# Editing a minibinder against a flavin reductase-like protein

Our target is a flavin reductase-like domain-containing protein from Lentisphaerota.

Target sequence: MQREVEAASEGGRAMKTKWPGQIAVVLSRDIKGKCNPITVGWHMTTSFYPPMMAISIGKTRYPCEIICNAKEFIVAFITQSQYEEYMSYGSCTGRNVDKLKEQKTVTRPASRINSVLMDDANSNFVCPLINELETGDHCIFSAEIVSAHMNTKLLDDVK

Starting binder: MDFDDYLMIMVFVLRKENGNFVAVVFAVDKDGNEVAFKTPELTKEEIKEFVADLGEKKDAKQALIGVEENGLASADPVTEEVLKDVLEWINQ

Computed backbone of the complex, before any changes:
């Protein structure tokens, strides 16, 4: 009993240190061919062999519908300075609006999947979907990373 | 560098203005730690040996490799085809 309480307390403190965490932009192409971006704070690396990551998205949101249909997405990591500019991706549906065009986001075609990457992000990870899992009011989408793109302006800090 | 020390590796090959090369490496070591480093400047022959050694010791499930062009560095799984493309790019 005491060990379980201590472990739960440690987990609670760990969760607090996650906030505010790094924000990703998830990009997926809907059935009409329009790429829809959404800001996502719930993401994690889930495997090294093969490389995999997962994201968690609310079940009723448009991107959840898109990913279930498309079976693929891009995870782009943005800088803190870009955060406010891109916050709107998570605040409205892209069902009737081309969010990338409204924000004038510069994109390039992704390799290996039918989506686009964010040209000015720090990195983009190309993610064909492997599994999906309902978790309460969200779905976790786990994917293999089949390509990675890095903004080389940030490589100067690598020692 | 010993690629056998790492569980997962991502390599970006950069061409310098003087014709030499640098590899930027992002990797996970056997303890699960994420590390990043650059090689010293390498000659064309040295970077080709680096790339060949990576392909000899790691497969497409363990490593990604690519090159930097036009401000974007892209990496794909280490397959025979991808390695050939990288080596051809180095020879340009």
């Amino acid at each position: 009993m005491q060990r379980e309480v201590e472990a739960a307390s440690e987990g609670g403190r760990a969760m607090k240190t996650k906030w505010p965490g790094q924000i990703a932009v998830v990009l997926s192409r809907d059935i009409k061919g329009k790429c829809n971006p959404i800001t996502v704070g719930w993401h994690m690396t889930t495997s090294f062999y093969p490389p995999m990551m997962a994201i968690s998205i609310g079940k009723t949101r448009y991107p959840c519908e898109i990913i279930c249909n498309a079976k693929e997405f891009i995870v782009a990591f943005i800088t803190q300075s870009q955060y406010e500019e891109y916050m709107s991706y998570g605040s409205c549906t892209g069902r009737n609006v081309d969010k990338l065009k409204e924000q004038k986001t510069v994109t390039r075609p992704a390799s290996r999947i039918n989506s686009v990457l964010m040209d000015d992000a720090n990195s983009n990870f190309v993610c064909p979907l492997i599994n999906e899992l309902e978790t309460g009011d969200h779905c976790i989408f786990s994917a293999e990373i089949v390509s990675a793109h890095m903004n080389t302006k940030l490589l100067d800090d690598v020692k | 560098m010993d690629f056998d020390d790492y569980l997962m590796i991502m390599v970006f090959v950069l061409r310098k203005e003087n014709g030499n090369f640098v590899a930027v490496v992002f990797a996970v070591d056997k303890d699960g730690n994420e590390v990043a480093f650059k090689t010293p400047e390498l000659t064309k022959e040295e970077i080709k040996e680096f790339v060949a050694d990576l392909g000899e010791k790691k497969d497409a499930k363990q490593a990604l490799i690519g090159v930097e062009e036009n401000g974007l560095a892209s990496a794909d799984p280490v397959t025979e085809e991808v390695l050939k493309d990288v080596l051809e790019w180095i020879n340009q």

Every structure and every effect on binding here is a computational prediction, and none has been measured.

## Leu14 to Arg

We begin on the binder's first strand, where Leu14 rests against the target's Leu155. Changing it to Arg is predicted to improve binding, so this mutant becomes the running best.

Arginine keeps the Leu155 contact and adds a salt bridge to the target's Asp156. It probably suits this spot because a greasy stem and a charged tip can serve both neighbours.

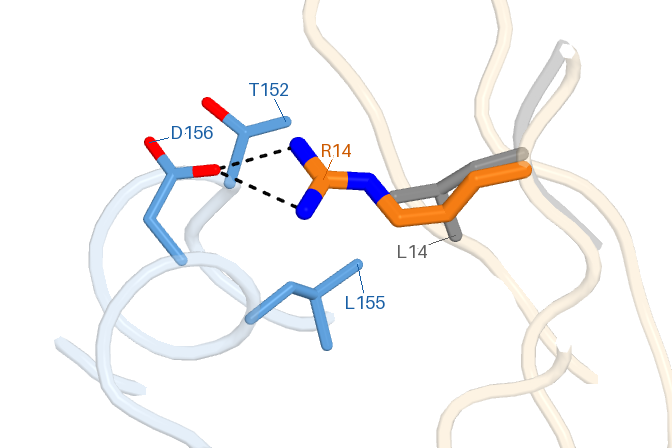
Leu14 to Arg, with the old side chain gray, the new one orange, and the target's Thr152, Leu155 and Asp156 blue. Only one of the repeated predictions is pictured each time, with dashes for its possible hydrogen bonds; the discussion ignores those that don't recur across predictions.

## Leu72 to Ile

On the binder's fifth strand, Leu72 lies against the target's Arg108 and His149. The computed verdict on Ile is essentially unchanged binding, and we keep Leu.

Isoleucine still touches Arg108 but lets go of His149, suggesting that this hydrophobic contact with the histidine is worth little.

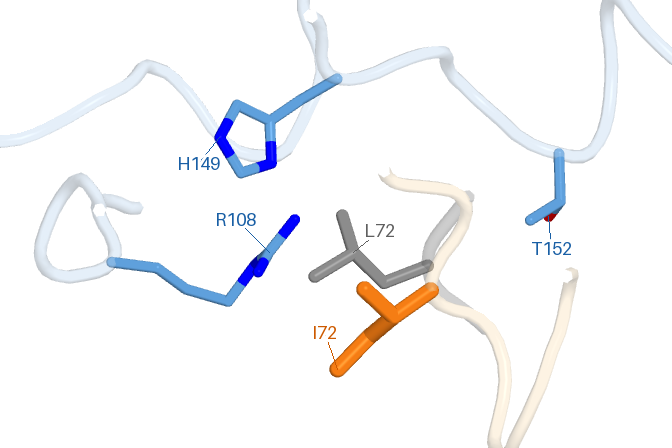
Leu72 to Ile, beside the target's Arg108, His149 and Thr152.

## Phe12 to Leu

Back on the first strand, Phe12 sits against the target's Met150 and Leu155. The Leu mutant is expected to bind far less tightly than the running best.

We get no reliable structure of the complex to inspect. Plausibly, leucine is too small to cover this hydrophobic patch as the ring does.

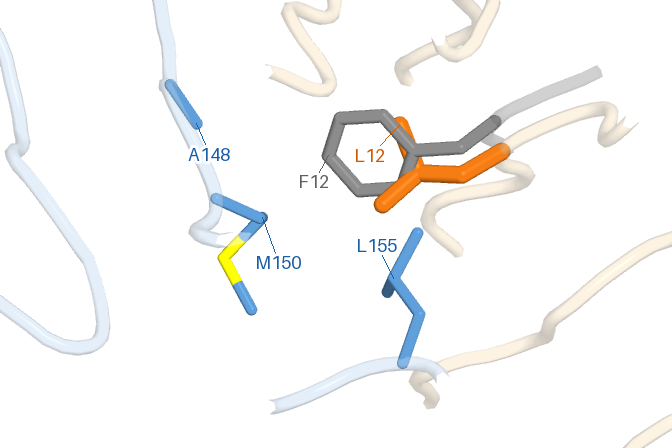
Phe12 to Leu, with the target's Ala148, Met150 and Leu155.

## Ala73 to Val

The binder's Ala73, on the fifth strand, forms a backbone hydrogen bond with the target's Met150 and touches both that residue and Leu155. Predicted binding with Val is weaker.

Those contacts survive. Elsewhere, the binder's Gly71 gains a backbone hydrogen bond to the target's Thr152, while its Leu64 leaves the target's Ser147. Perhaps the extra bulk nudges the paired strands out of their preferred fit.

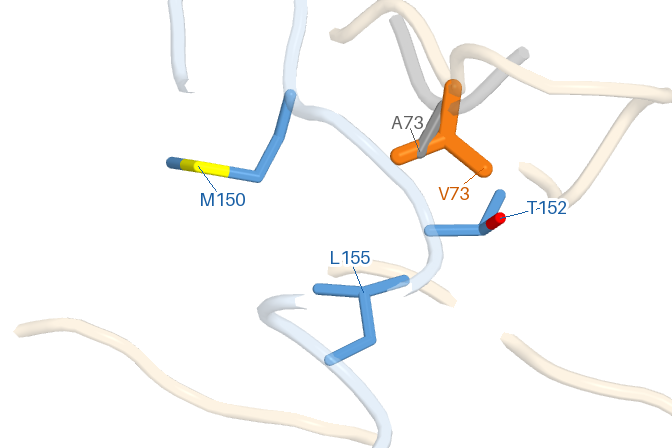
Ala73 to Val, near the target's Met150, Thr152 and Leu155.

## Phe37 to Leu

Phe37, on the binder's third strand, only grazes the target's Val158 and Lys159. With Leu here, modelled binding is about the same, so Phe stays.

Leucine is just as peripheral, and the binder's Pro77 slips off the target's Val146 at no apparent cost. The ring at position 37 seems to contribute little.

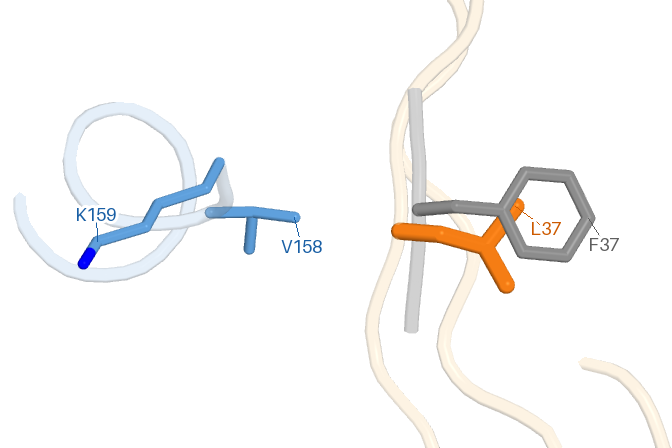
Phe37 to Leu, with the target's Val158 and Lys159.

## Phe12 to Ile and Phe37 to Tyr

Now take those two binder rings together: Phe12, against the target's Met150 and Leu155, becomes Ile, and Phe37, skimming its Val158 and Lys159, becomes Tyr. The pair is predicted to reduce binding.

The complex cannot be placed with confidence, and we cannot separate the edits. Our earlier single mutants make the missing ring at position 12 the likelier cause.

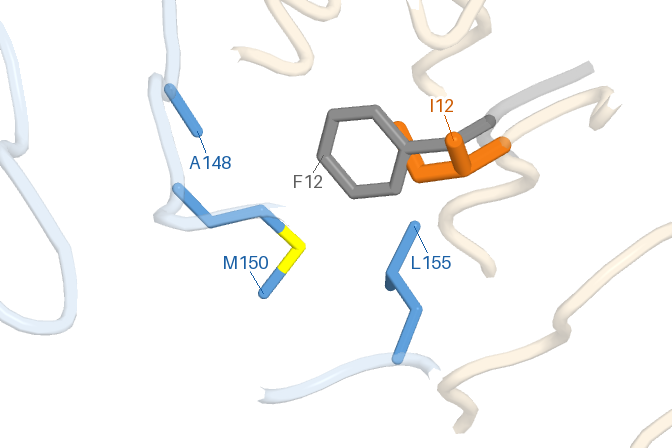
Phe12 to Ile, with the target's Ala148, Met150 and Leu155.

## Arg14 to Tyr

The binder's Arg14 touches the target's Leu155 and pairs with its Asp156. The computed verdict on Tyr is sharply reduced binding.

Again there is no trustworthy pose. Losing the positive charge may matter, as may replacing a flexible chain with a stiff ring.

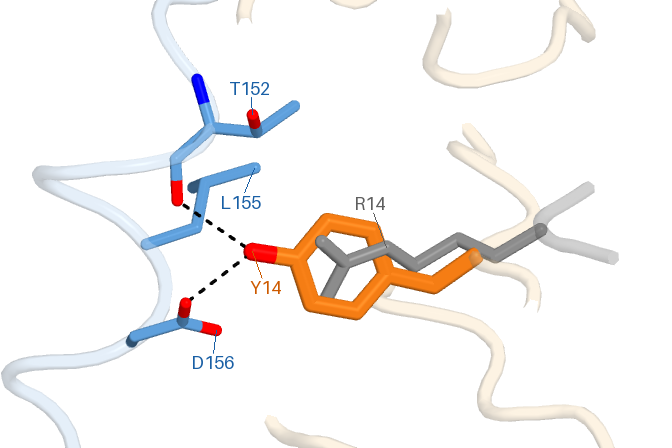
Arg14 to Tyr, beside the target's Thr152, Leu155 and Asp156.

## Lys38 to Phe

On the binder's third strand, Lys38 lies along the target's Val158 and Lys159 and hydrogen-bonds to the backbone of Asp156 and Val158. The Phe mutant should, by prediction, bind much less tightly than the running best.

No dependable arrangement emerges. A phenyl ring cannot donate those hydrogen bonds, and it may also be too wide for the lysine's place.

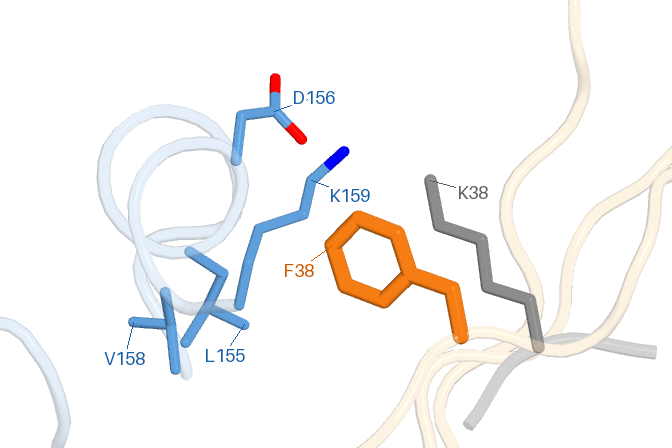
Lys38 to Phe, with the target's Leu155, Asp156, Val158 and Lys159.

## Met10 to Phe and Leu72 to Asp

Here the binder's Met10, a first-strand residue touching the target's Met150, becomes Phe, while Leu72, against the target's Arg108 and His149, becomes Asp. Predicted binding is far stronger, and we carry both edits forward.

Phe10 reaches the target's Pro51, Phe125, Ile145 and Ala148. Asp72 forms a salt bridge with Arg108 and a hydrogen bond to His149. Both make chemical sense, a ring in a hydrophobic pocket and an acid beside a base, but neither is tested alone, so we cannot divide the credit.

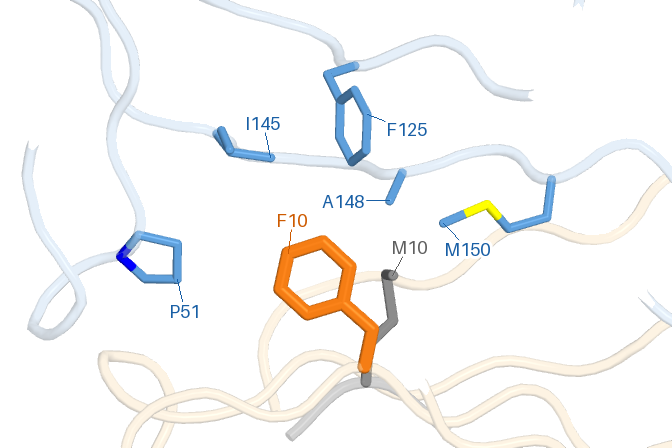
Met10 to Phe, among the target's Pro51, Phe125, Ile145, Ala148 and Met150.

## Asp85 to Glu

Asp85, on the binder's second helix, has no lasting contact with the target. Making it Glu would leave predicted binding practically untouched, and we keep Asp.

Glutamate makes no steady contact either, so an exchange of acids away from the interface understandably does little.

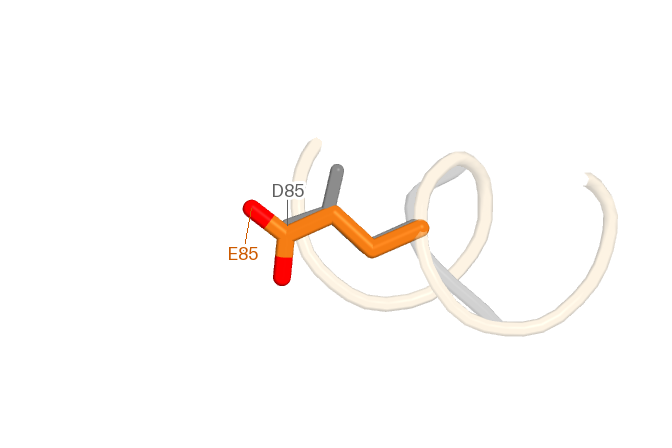
Asp85 to Glu, with no target residue close enough to draw.

## Lys61 to Arg

In a binder loop, Lys61 leans on the target's Tyr49 and Pro50. Changing it to Arg does essentially nothing to modelled binding, so Lys remains.

Arginine holds on to Tyr49 but not Pro50, and the binder's Phe10 loses the target's Pro51. Either long, basic side chain appears to serve beside the tyrosine.

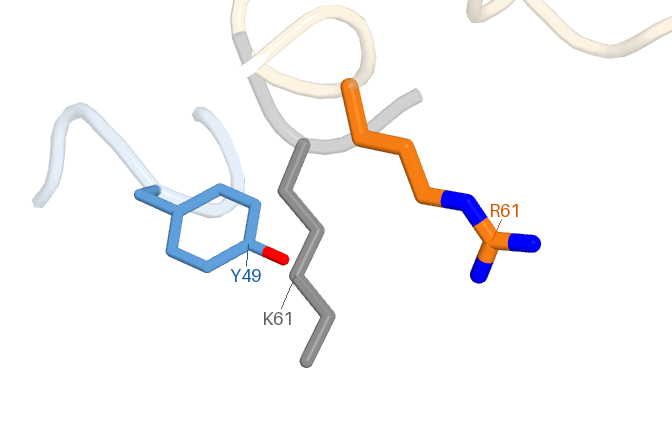
Lys61 to Arg, with the old binder laid onto the new pose and the target's Tyr49 drawn.

## Ala73 to Lys

We return to the binder's Ala73, which touches the target's Met150 and hydrogen-bonds to it through the backbone. The computed verdict on Lys is greatly reduced binding.

The pose is too uncertain to read. Together with the valine result, this suggests little room where the strands meet, and a charge against methionine probably adds to the trouble.

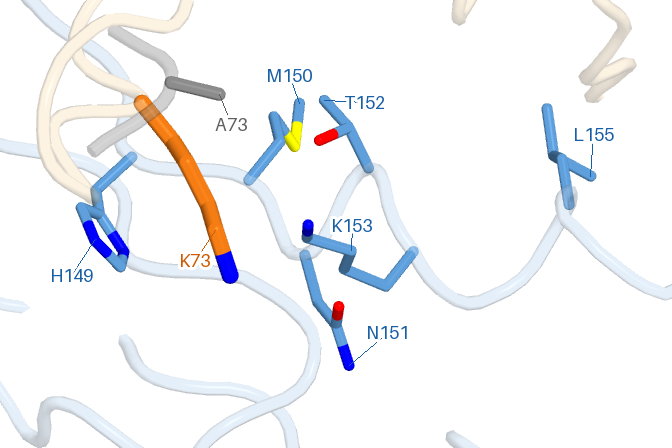
Ala73 to Lys, with the target's His149, Met150, Asn151, Thr152, Lys153 and Leu155.

## Leu7 to Ala

Leu7, on the binder's first strand, contacts the target's Phe48. The Ala mutant is expected to bind about as well as the running best, which we leave as it is.

Alanine still reaches Phe48. Meanwhile the binder's Met8 picks up the target's Thr45, and its Phe10 drops Pro51. Leucine's extra bulk seems dispensable.

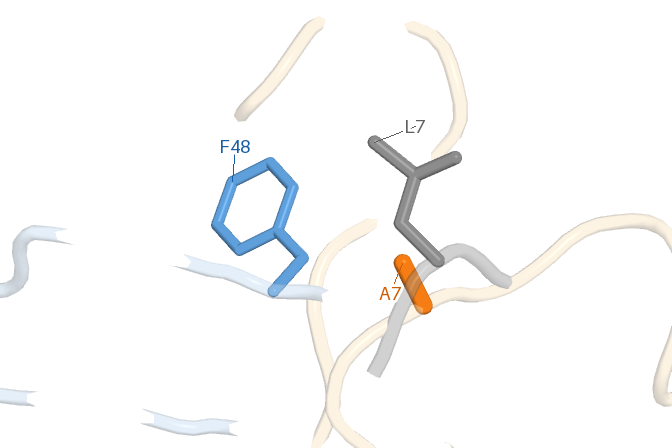
Leu7 to Ala, next to the target's Phe48.

## Lys58 to Leu

Lys58 sits in a binder loop without any steady hold on the target. Predicted binding after the change to Leu is stronger, giving us a new running best.

Leucine makes no consistent target contact either. Elsewhere, the binder's Glu68 gains the target's Leu155, and its Lys38 loses the hydrogen bond to Val158. These shifts do not clearly explain the gain, which may be indirect.

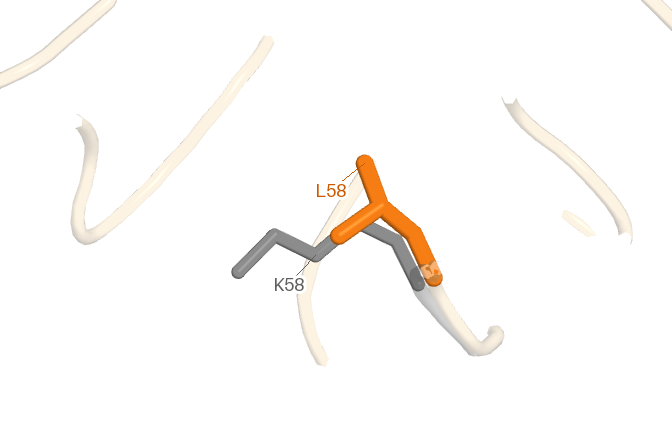
Lys58 to Leu, with no target residue near enough to show.

## Gly71 to Ala

The binder's Gly71, in the loop before the fifth strand, just brushes the target's Thr152. With Ala here, predicted binding would be badly compromised.

Alanine brushes Thr152 in the same way, while the binder's Phe10 loses the target's Ile145. That hardly accounts for so large a drop. Possibly the loop needs a backbone shape that only glycine adopts easily.

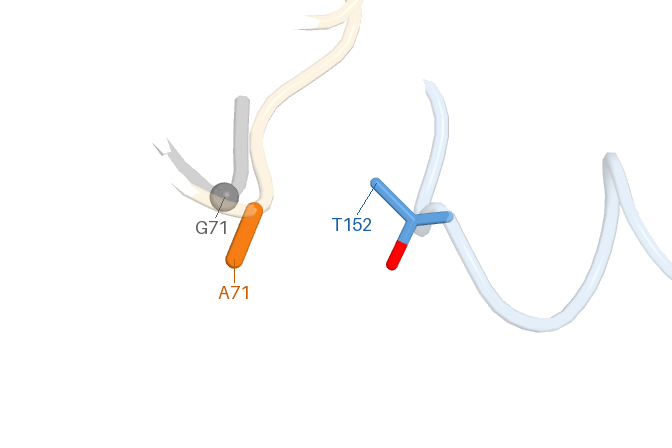
Gly71 to Ala, near the target's Thr152.

## Arg14 to Tyr, on the updated binder

The binder's Arg14 still touches the target's Leu155 and forms its salt bridge with Asp156. On this background, Tyr is predicted to reduce binding, though less severely than before.

This time we can see the contacts. Tyrosine keeps Leu155 and hydrogen-bonds to Asp156, and the binder's Lys38 regains its bond to the target's Val158 backbone. Arginine has beaten both leucine and tyrosine, which points to the value of its charge.

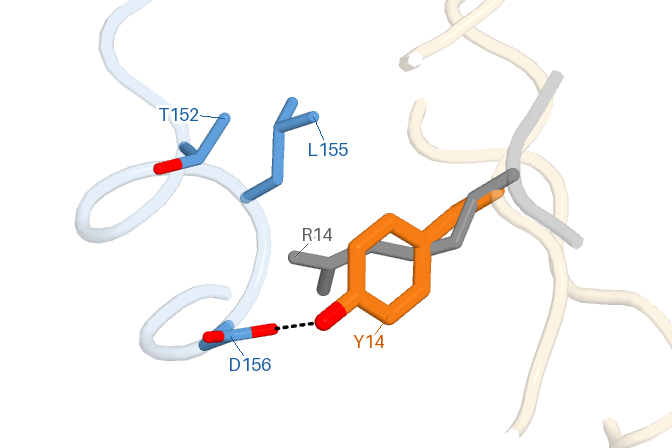
Arg14 to Tyr on the updated binder, with the target's Thr152, Leu155 and Asp156.

## What this target wants

Our overall best carries Met10 to Phe, Leu14 to Arg, Lys58 to Leu and Leu72 to Asp. It is predicted to bind far better than the starting design, with a confidently modelled interface.

Final binder: MDFDDYLMIFVFVRRKENGNFVAVVFAVDKDGNEVAFKTPELTKEEIKEFVADLGEKLDAKQALIGVEENGDASADPVTEEVLKDVLEWINQ

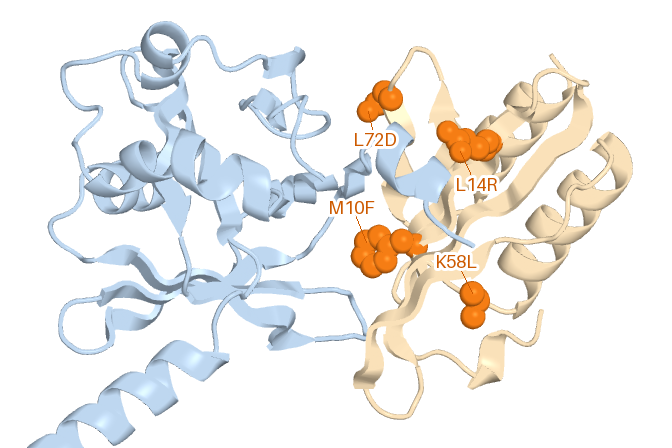
The whole final complex, with the target pale blue, the binder pale orange and the side chains that differ from the start as orange spheres.

The predictions favor a binder whose fifth strand pairs, through Ala73 and Ala75, with the target's backbone at Met150 and Ala148. Beside that pairing, they favor aromatic rings: Phe12 over the target's Met150 and Leu155, and Phe10 against its Phe125, Ile145 and Ala148. The binder's Val24 and Phe26, never varied, extend the hydrophobic surface over the target's Leu155 and Val158.

Around this core, they favor complementary charges: Arg14 for the target's Asp156, and Asp72 for its Arg108, remembering that Asp72 and Phe10 are only tested together. The unedited Asp76 likewise pairs with the target's Arg112. Leu58 is also favored, for reasons that remain unclear.

Binder positions 7, 37, 61 and 85 tolerate the single edits tried. What the predictions warn against is enlarging Gly71 or Ala73, trading Phe12 for a smaller aliphatic residue, or putting a ring in place of Arg14 or Lys38.